# Designing a minibinder against Phytophthora sulfhydryl oxidase

The target was sulfhydryl oxidase from Phytophthora, possibly a single domain of it: MGFFTRSMPDKEEKECPVNRETLGNATWALLHTMGLAYPDKPSPEYQAKARTFMETLALLYPCGYCAEDFQKEVAKNPPRVNSRTTFSLWLCEQHNLVSIKLDKPTFECTMANLEERWWTGKPGCQSEK

The starting minibinder, and first baseline: VPISDQTLLVLFDFMLAALEAIAAAIEEGEEGEESGEDSEEERVRIFYRLLNRLLRLFRRLRQ

In silico complex, binder last:
């Protein structure tokens, strides 16, 4: 999903270097899963940790162009970490901004759609634990 | 379904510490003489391994 709607165009074999598409897919999977696991009423400590994590990720992301763009977007629109809903929707909006820059389809940001895509799965999509 | 708040706090601390450790390791390597392109590829591999480990932790905790 996100920047890339397909499997990696390069070989996906375990001996091949990870490309930007694969890294991006893994990053968004982590972020959306984290947002959907986020507490409905997070403590101030939780909010501070989530904010710091997003800022640190933006600084350290190993794609220089991607990191610079994301740092600018985070500074302009800081993470909404006051609830599970606001954080999950903020992440979805950031994902869409990247998708637009890559000329990819956007996602309809609702909690129901996000839960189906990243947490519960569509019928027939069962993730192993 | 829910991961406990205590467990999530510990997980966030671990994720932050892991990110900072990776950043420190990359800075030490860059003080060498690696080219920017080779250095970026190594950073991508290290970061990808971290993301996969974190996803596996979330999946285990989601049970």
């Amino acid at each position: 999903m996100g920047f890339f709607t397909r499997s990696m165009p390069d070989k996906e074999e375990k001996e091949c270097p990870v490309n930007r598409e694969t890294l991006g897919n893994a990053t968004w999977a982590l972020l959306h899963t984290m947002g959907l696991a986020y507490p409905d009423k997070p403590s101030p400590e939780y909010q501070a940790k989530a904010r710091t994590f997003m800022e640190t990720l933006a600084l350290l992301y190993p794609c220089g162009y991607c990191a610079e763009d994301f740092q600018k977007e985070v500074a302009k629109n800081p993470p909404r970490v006051n609830s599970r809903t606001t954080f999950s929707l903020w992440l979805c909006e950031q994902h869409n901004l990247v998708s637009i820059k890559l000329d990819k389809p956007t996602f309809e940001c609702t909690m129901a759609n996000l839960e189906e895509r990243w947490w519960t799965g569509k019928p027939g999509c069962q993730s192993e634990k | 379904v829910p991961i406990s708040d205590q467990t999530l706090l510990v997980l966030f601390d671990f994720m932050l510490a892991a990110l900072e450790a990776i950043a420190a390791a990359i800075e030490e390597g860059e003080e060498g003489e690696e080219s920017g392109e080779d250095s970026e590829e190594e950073r991508v591999r290290i970061f990808y391994r971290l993301l996969n480990r974190l996803l596996r932790l979330f999946r285990r905790l989601r049970q």

All structures and binding outcomes here were computed, and none was checked by experiment.

## Side chains along the two helices

Design 1 combined Asp13→Gln and Glu40→Met, and what these replacements produced was weaker predicted binding. Asp13, in the binder's first helix, had formed a salt bridge with target Lys49, and Glu40, in the second, one with target Arg20. Neither new side chain is charged, so both ion pairs were forfeited. The variant could not be placed reliably on the target, and the cost of each replacement remained unknown.

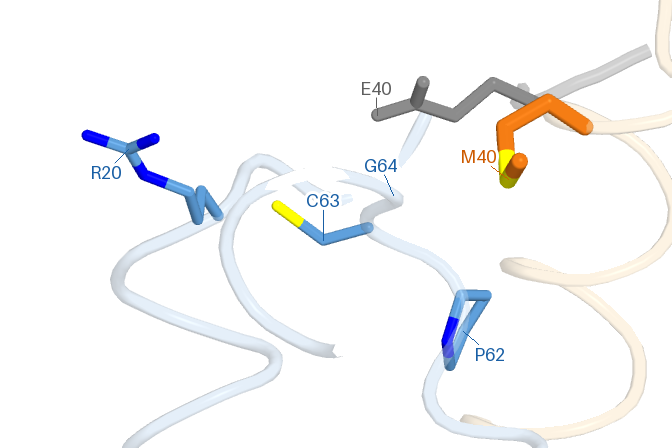
Glu40→Met near target Arg20 and Pro62, with the old side chain in gray, the new one in orange and target residues in blue. The close-ups each come from a single predicted structure, whose polar contacts are dashed; the text goes by what most predictions agree on, which may be fewer bonds.

For design 2, the Asp5→Asn and Leu54→Lys variant, the modelled interface bound worse. Binder Asp5 had shared a backbone hydrogen bond with target Tyr46, while Leu54 had rested against target Leu30. No trustworthy complex emerged. Putting a charge against a leucine is a plausible explanation, although the asparagine may have contributed.

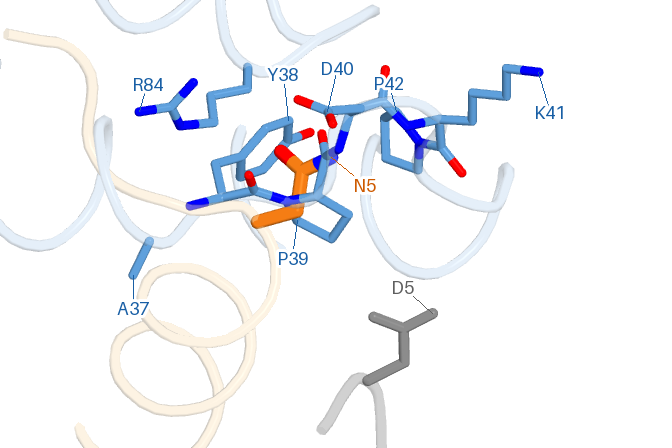
Asp5→Asn, overlaid on the earlier design's pose, near target Tyr38, Pro39 and Asp40.

Design 3 made Asp5→Glu and Phe12→Leu, both in the first helix, and predicted affinity improved greatly. Glutamate, one carbon longer than aspartate, lay against target Pro39, Ser43 and Tyr46 and hydrogen-bonded to the backbone and side chain of Ser43. Leu12 kept the phenylalanine's contacts with target Tyr46, Lys49 and Ala50, but exchanged Met34 and Tyr38 for Phe53. This comparison could not divide the credit, and both replacements entered the new baseline.

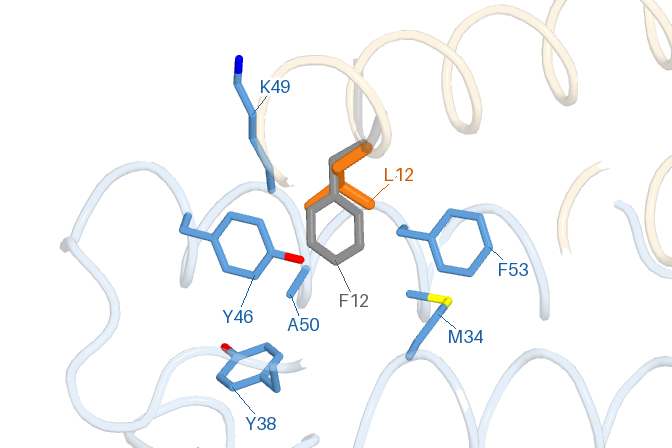
Phe12→Leu among target Met34, Tyr38, Tyr46, Lys49, Ala50 and Phe53.

## The surface around target Ala37

When design 4 introduced Leu8→Asn and Glu33→Gly, the computed verdict for binding was severe impairment. Leu8, in the binder's first helix, had nestled against target Ala37, Pro39 and Tyr46. Asparagine retained only Tyr46, and binder Glu5 lost its packing against Pro39 and Tyr46. Binder loop position 33 made no lasting target contact in either form, so the loss of nonpolar surface at position 8 seemed the likelier cause.

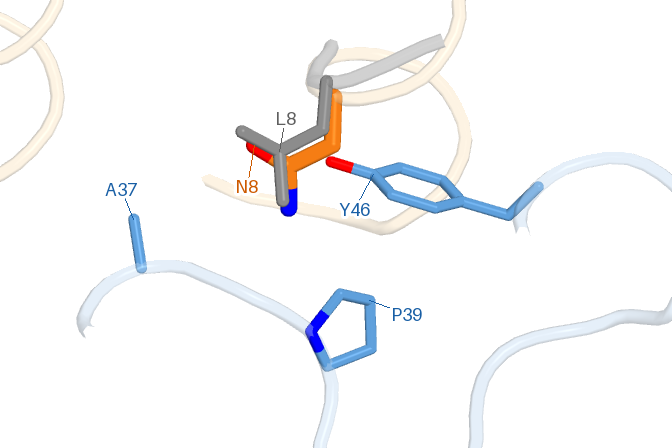
Leu8→Asn beside target Ala37, Pro39 and Tyr46.

Under Leu55→Met and Phe58→Arg in design 5, predicted affinity went down sharply. In the binder's second helix, Leu55 had touched target Ala29 and Thr33, and Phe58 had covered target Leu30, Thr33, Met34 and Ala37. The variant had no dependable binding position. Arginine's charge probably suited this largely nonpolar patch poorly, though the methionine was not tested separately.

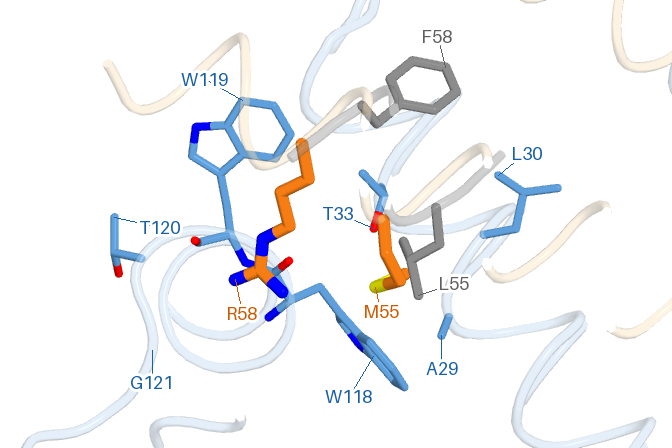
Leu55→Met and Phe58→Arg, overlaid on the earlier design's pose, near target Ala29, Leu30, Thr33 and Trp119.

Design 6, with Ile3→Leu and Arg59→Trp, was predicted to disfavor complex formation. Ile3, in the binder's N-terminal loop, had grazed target Ala37 and Trp119, whereas leucine made no consistent contact. Binder Arg59 had no regular partner, and tryptophan there reached target Trp119. The added aromatic contact thus came without an overall gain, and the contacts did not clearly explain the decline.

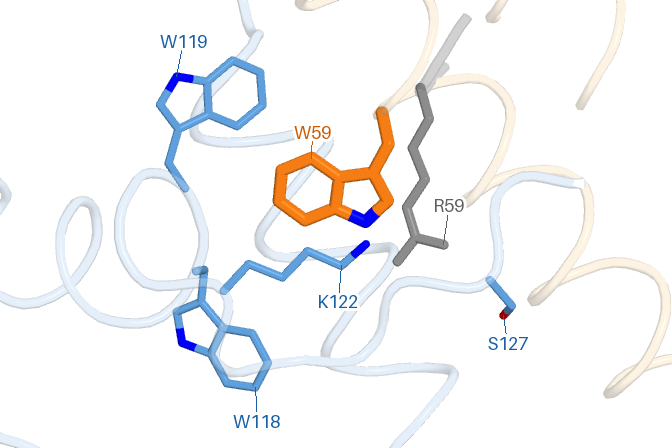
Arg59→Trp near target Trp118, Trp119 and Lys122.

## The Pro39 and Tyr46 patch and other nonpolar sites

What Leu8→Ile and Ala23→Val produced in design 7 was much weaker predicted binding. Binder Leu8 had fitted against target Ala37, Pro39 and Tyr46, and Ala23, further along the same helix, against target Leu60. Both new residues branch at the beta carbon, which crowds a helical backbone and shifts where the side chain's bulk lies. That may have spoiled the fit, but there was no reliable complex to inspect.

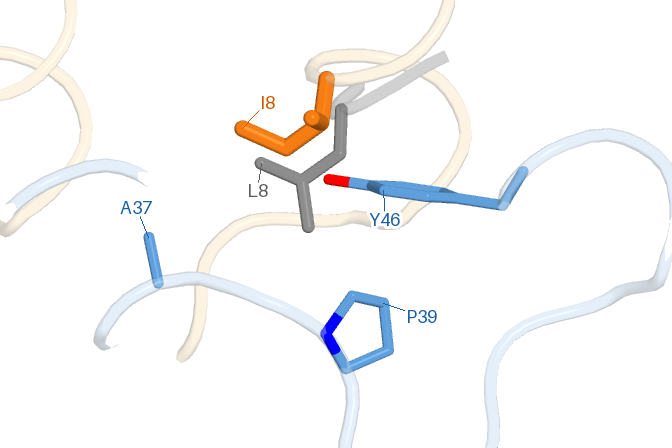
Leu8→Ile with target Ala37, Pro39 and Tyr46.

For design 8, the Leu8→Ile and Arg43→Phe variant, the interface was again computed to bind far worse. Arg43, in the binder's second helix, had only brushed target Pro62. The arrangement of the complex was once more uncertain. Isoleucine was common to this design and the previous one, which suggested, without proving, that position 8 needed leucine's shape as well as its hydrophobicity.

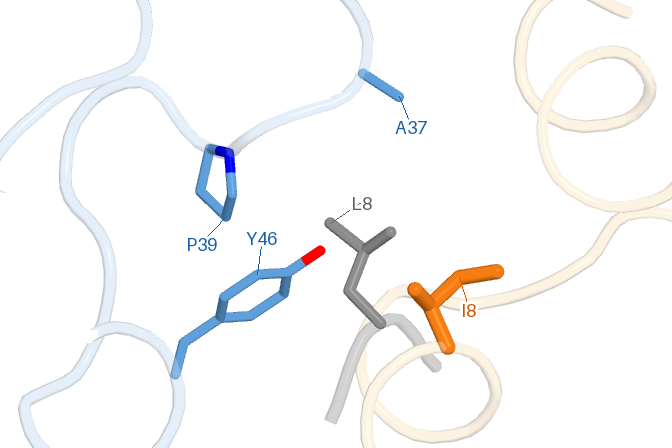
Leu8→Ile next to target Ala37, Pro39 and Tyr46.

With Leu8→Phe and Ala23→Ser, design 9 had greatly diminished predicted affinity relative to the baseline. The ring at binder position 8 kept target Pro39 and Tyr46, lost Ala37 and reached Met34 and Tyr38. Binder Ser23 still touched target Leu60. These contacts offered no clear reason for so large a drop. The ring may have fitted awkwardly, or serine's hydroxyl may have been unwelcome beside a leucine.

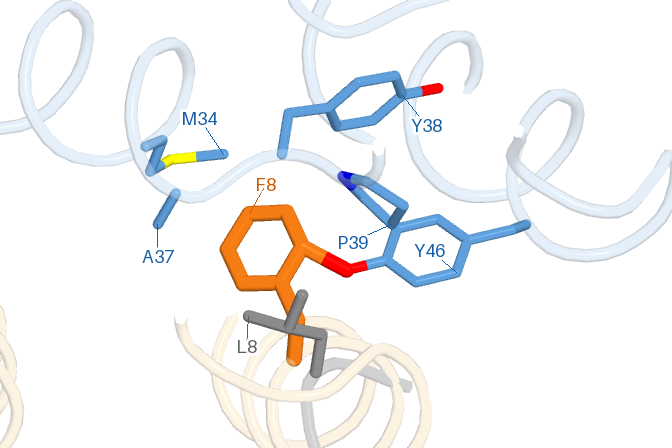
Leu8→Phe among target Met34, Ala37, Tyr38, Pro39 and Tyr46.

Once Leu51→Gln and Phe58→His were introduced in design 10, the prediction was a major impairment of binding. Binder Leu51 had lain against target Ala26 and Thr27, and Phe58 over the patch from target Leu30 to Ala37. No convincing bound arrangement was found. Both replacements made the second helix's binding face more polar, and burying polar groups without partners is generally costly.

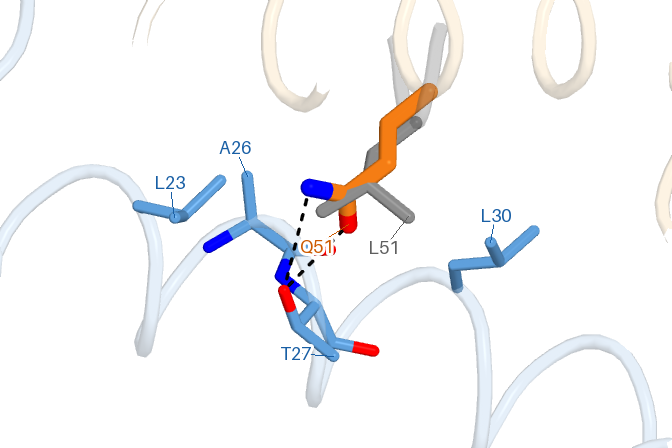
Leu51→Gln near target Leu23, Ala26, Thr27 and Leu30.

Under Leu8→Trp and Arg43→Trp in design 11, computed affinity fell steeply. The largest side chain now stood in for both the binder leucine beside target Pro39 and Tyr46 and the arginine near target Pro62. The model could not settle on a complex. Crowding at position 8 would be consistent with the phenylalanine variant, though either tryptophan could have been responsible.

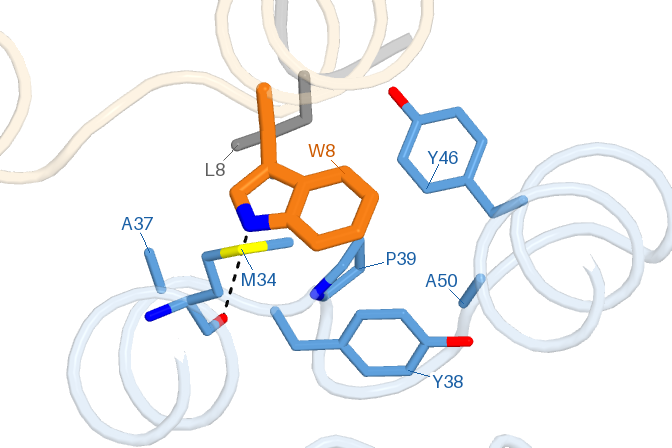
Leu8→Trp surrounded by target Met34, Ala37, Tyr38, Pro39 and Tyr46.

## The edges of the interface

Design 12 carried Glu5→Asp alone, which was predicted to strongly disfavor complex formation. The shorter binder side chain still touched target Pro39, but lost the hydrogen bonds to Ser43 and the packing against Ser43 and Tyr46. Since the charge was unchanged, reach was probably what mattered. This reversal isolated one half of design 3 and showed that, with Leu12 present, the prediction depended heavily on Glu5.

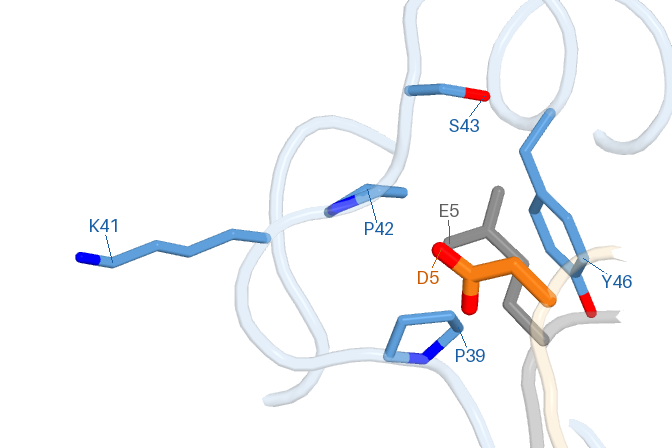
Glu5→Asp beside target Pro39, Pro42, Ser43 and Tyr46.

What Ile3→Met and Ala23→Leu produced in design 13 was weaker modelled binding. Binder Met3 skimmed target Ala37 but no longer Trp119, and Leu23 touched target Leu60, as alanine had. The extra bulk found no new partner, but the contacts otherwise explained little.

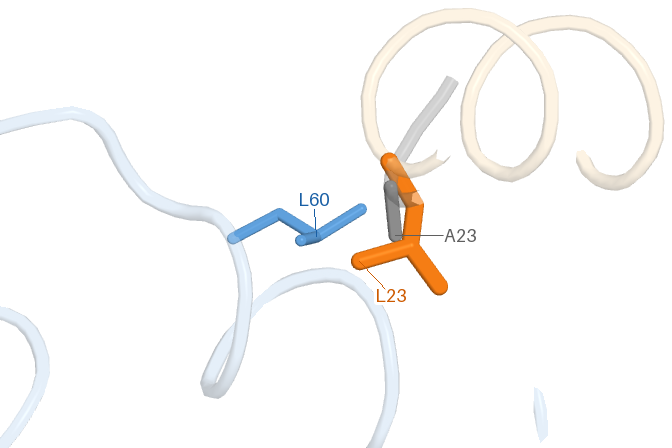
Ala23→Leu facing target Leu60.

For design 14, the Asp13→Tyr variant, the predicted interface bound about as well as before, and the baseline kept its aspartate. Tyrosine gave up the salt bridge with target Lys49 but still lay against that residue, and it formed a hydrogen bond with target Glu45. The new interaction may have offset the lost one, or the salt bridge may have contributed little. A negative charge was evidently not essential at binder position 13.

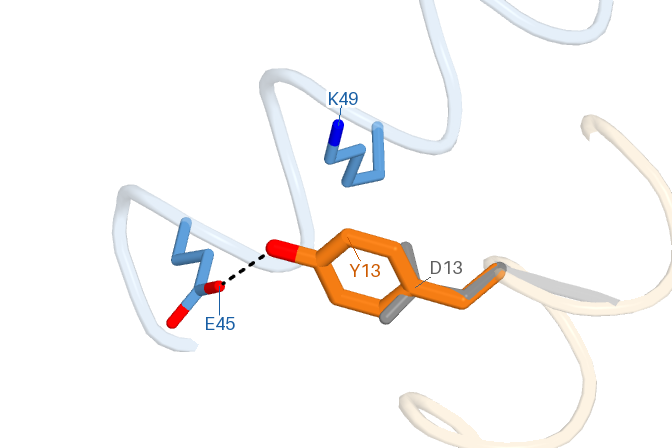
Asp13→Tyr with target Glu45 and Lys49.

With Glu41→Gln in design 15, predicted affinity improved over the baseline. Glu41, in the binder's second helix, had made only glancing contact with target Pro17. Glutamine, similar in size but neutral and able to donate hydrogen bonds, bonded to the backbone of target Val18. Either that bond or the removal of the charge could have explained the gain. Gln41 was carried forward.

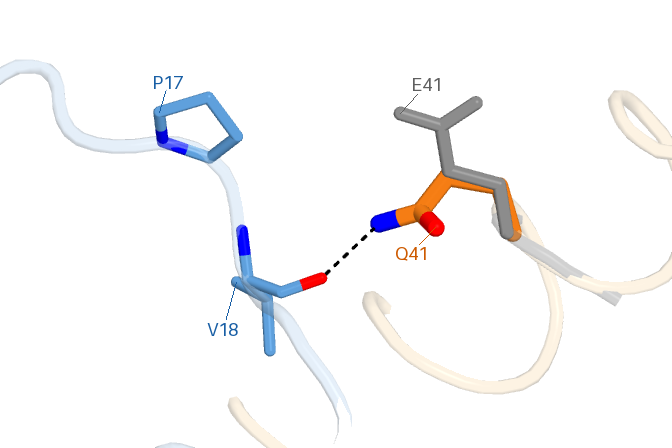
Glu41→Gln near target Pro17 and Val18.

## Around target Leu30, Ala37 and Val18

When Leu51→Ile and Phe58→Tyr were introduced in design 16, the computed verdict for binding was improvement. Binder Ile51 kept target Ala26 and exchanged Thr27 for Leu30, which binder Leu55 now also touched. Tyr58 preserved phenylalanine's contacts with target Leu30, Thr33, Met34 and Ala37. Unlike the replacements tried earlier at these positions, these retained an aliphatic side chain and a six-membered aromatic ring. Better packing around Leu30 may have helped, but neither replacement could be credited alone. Both joined the baseline.

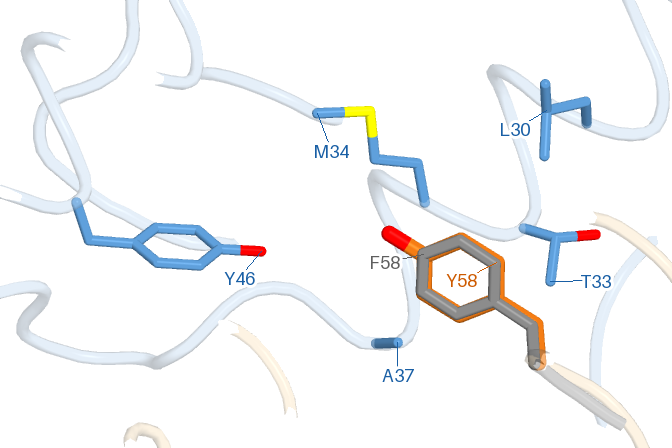
Phe58→Tyr against target Leu30, Thr33, Met34 and Ala37.

Under Leu8→Gln alone in design 17, predicted affinity dropped a long way. The binder's glutamine hydrogen-bonded to target Tyr46 and the backbone of Ala37, but of leucine's packing against Ala37, Pro39 and Tyr46, only Tyr46 remained. The hydrogen bonds apparently could not repay the lost nonpolar fit. This design isolated position 8 and supported the suspicion raised by the paired replacements.

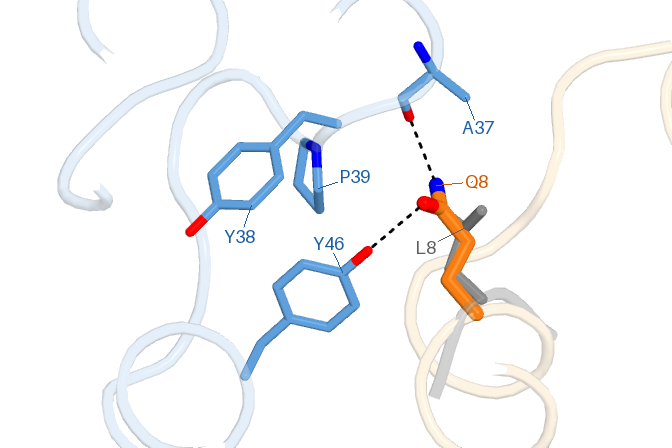
Leu8→Gln beside target Ala37, Tyr38, Pro39 and Tyr46.

Design 18, Gln41→Ala, was predicted to leave complex formation essentially unaffected, so glutamine stayed. Alanine lost the hydrogen bond to the backbone of target Val18 and made no lasting contact of its own. The gain in design 15 therefore probably owed more to removing the binder's glutamate than to forming that bond.

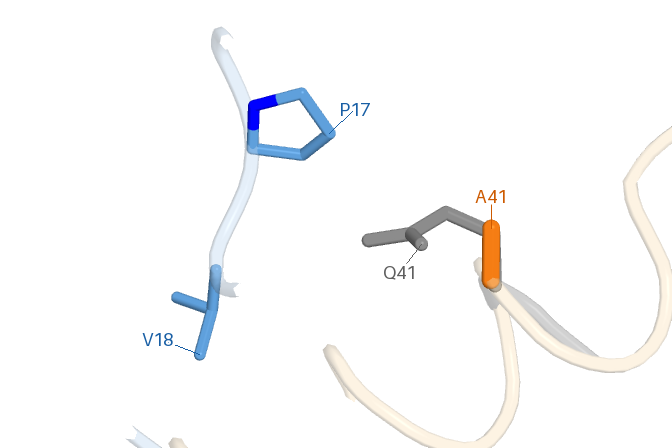
Gln41→Ala near target Pro17 and Val18.

## The whole interface

The best overall was design 16, carrying Asp5→Glu, Phe12→Leu, Glu41→Gln, Leu51→Ile and Phe58→Tyr. It was predicted to bind far better than the starting minibinder, with a confidently modelled interface.

Its sequence: VPISEQTLLVLLDFMLAALEAIAAAIEEGEEGEESGEDSEQERVRIFYRLINRLLRLYRRLRQ

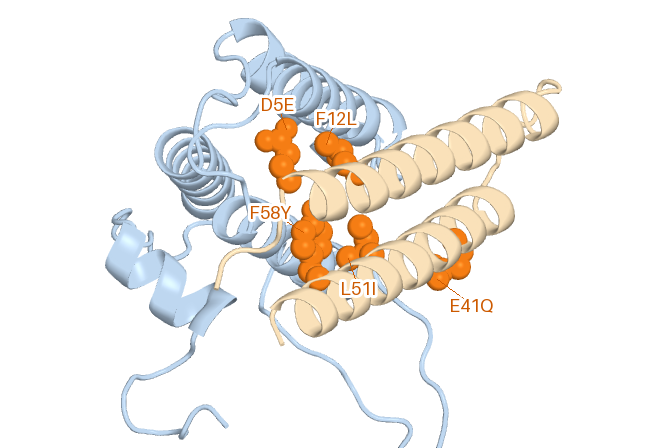
The final complex, with the target in pale blue, the binder in pale orange and side chains that differ from the start as orange spheres.

The predictions favored a mostly nonpolar face spanning both helices. The clearest preferences were binder Leu8, fitted against target Ala37, Pro39 and Tyr46, and binder Glu5, long enough to hydrogen-bond to target Ser43. Binder Leu12, Met15, Leu16 and Leu19 gathered around target Phe53. On the second helix, Ile51, Leu54, Leu55 and the ring of Tyr58 covered target Leu30, while Val44, Phe47 and Tyr48, never varied, met target Leu23. Binder position 41 did better uncharged, and position 13 accepted either aspartate or tyrosine.

The predictions argued against shortening Glu5 or replacing Leu8, whether with polar, beta-branched or aromatic residues. More tentatively, since the replacements came in pairs, they discouraged charged or strongly polar side chains at binder positions 51, 54 and 58, and substitutes for the small Ala23 beside target Leu60.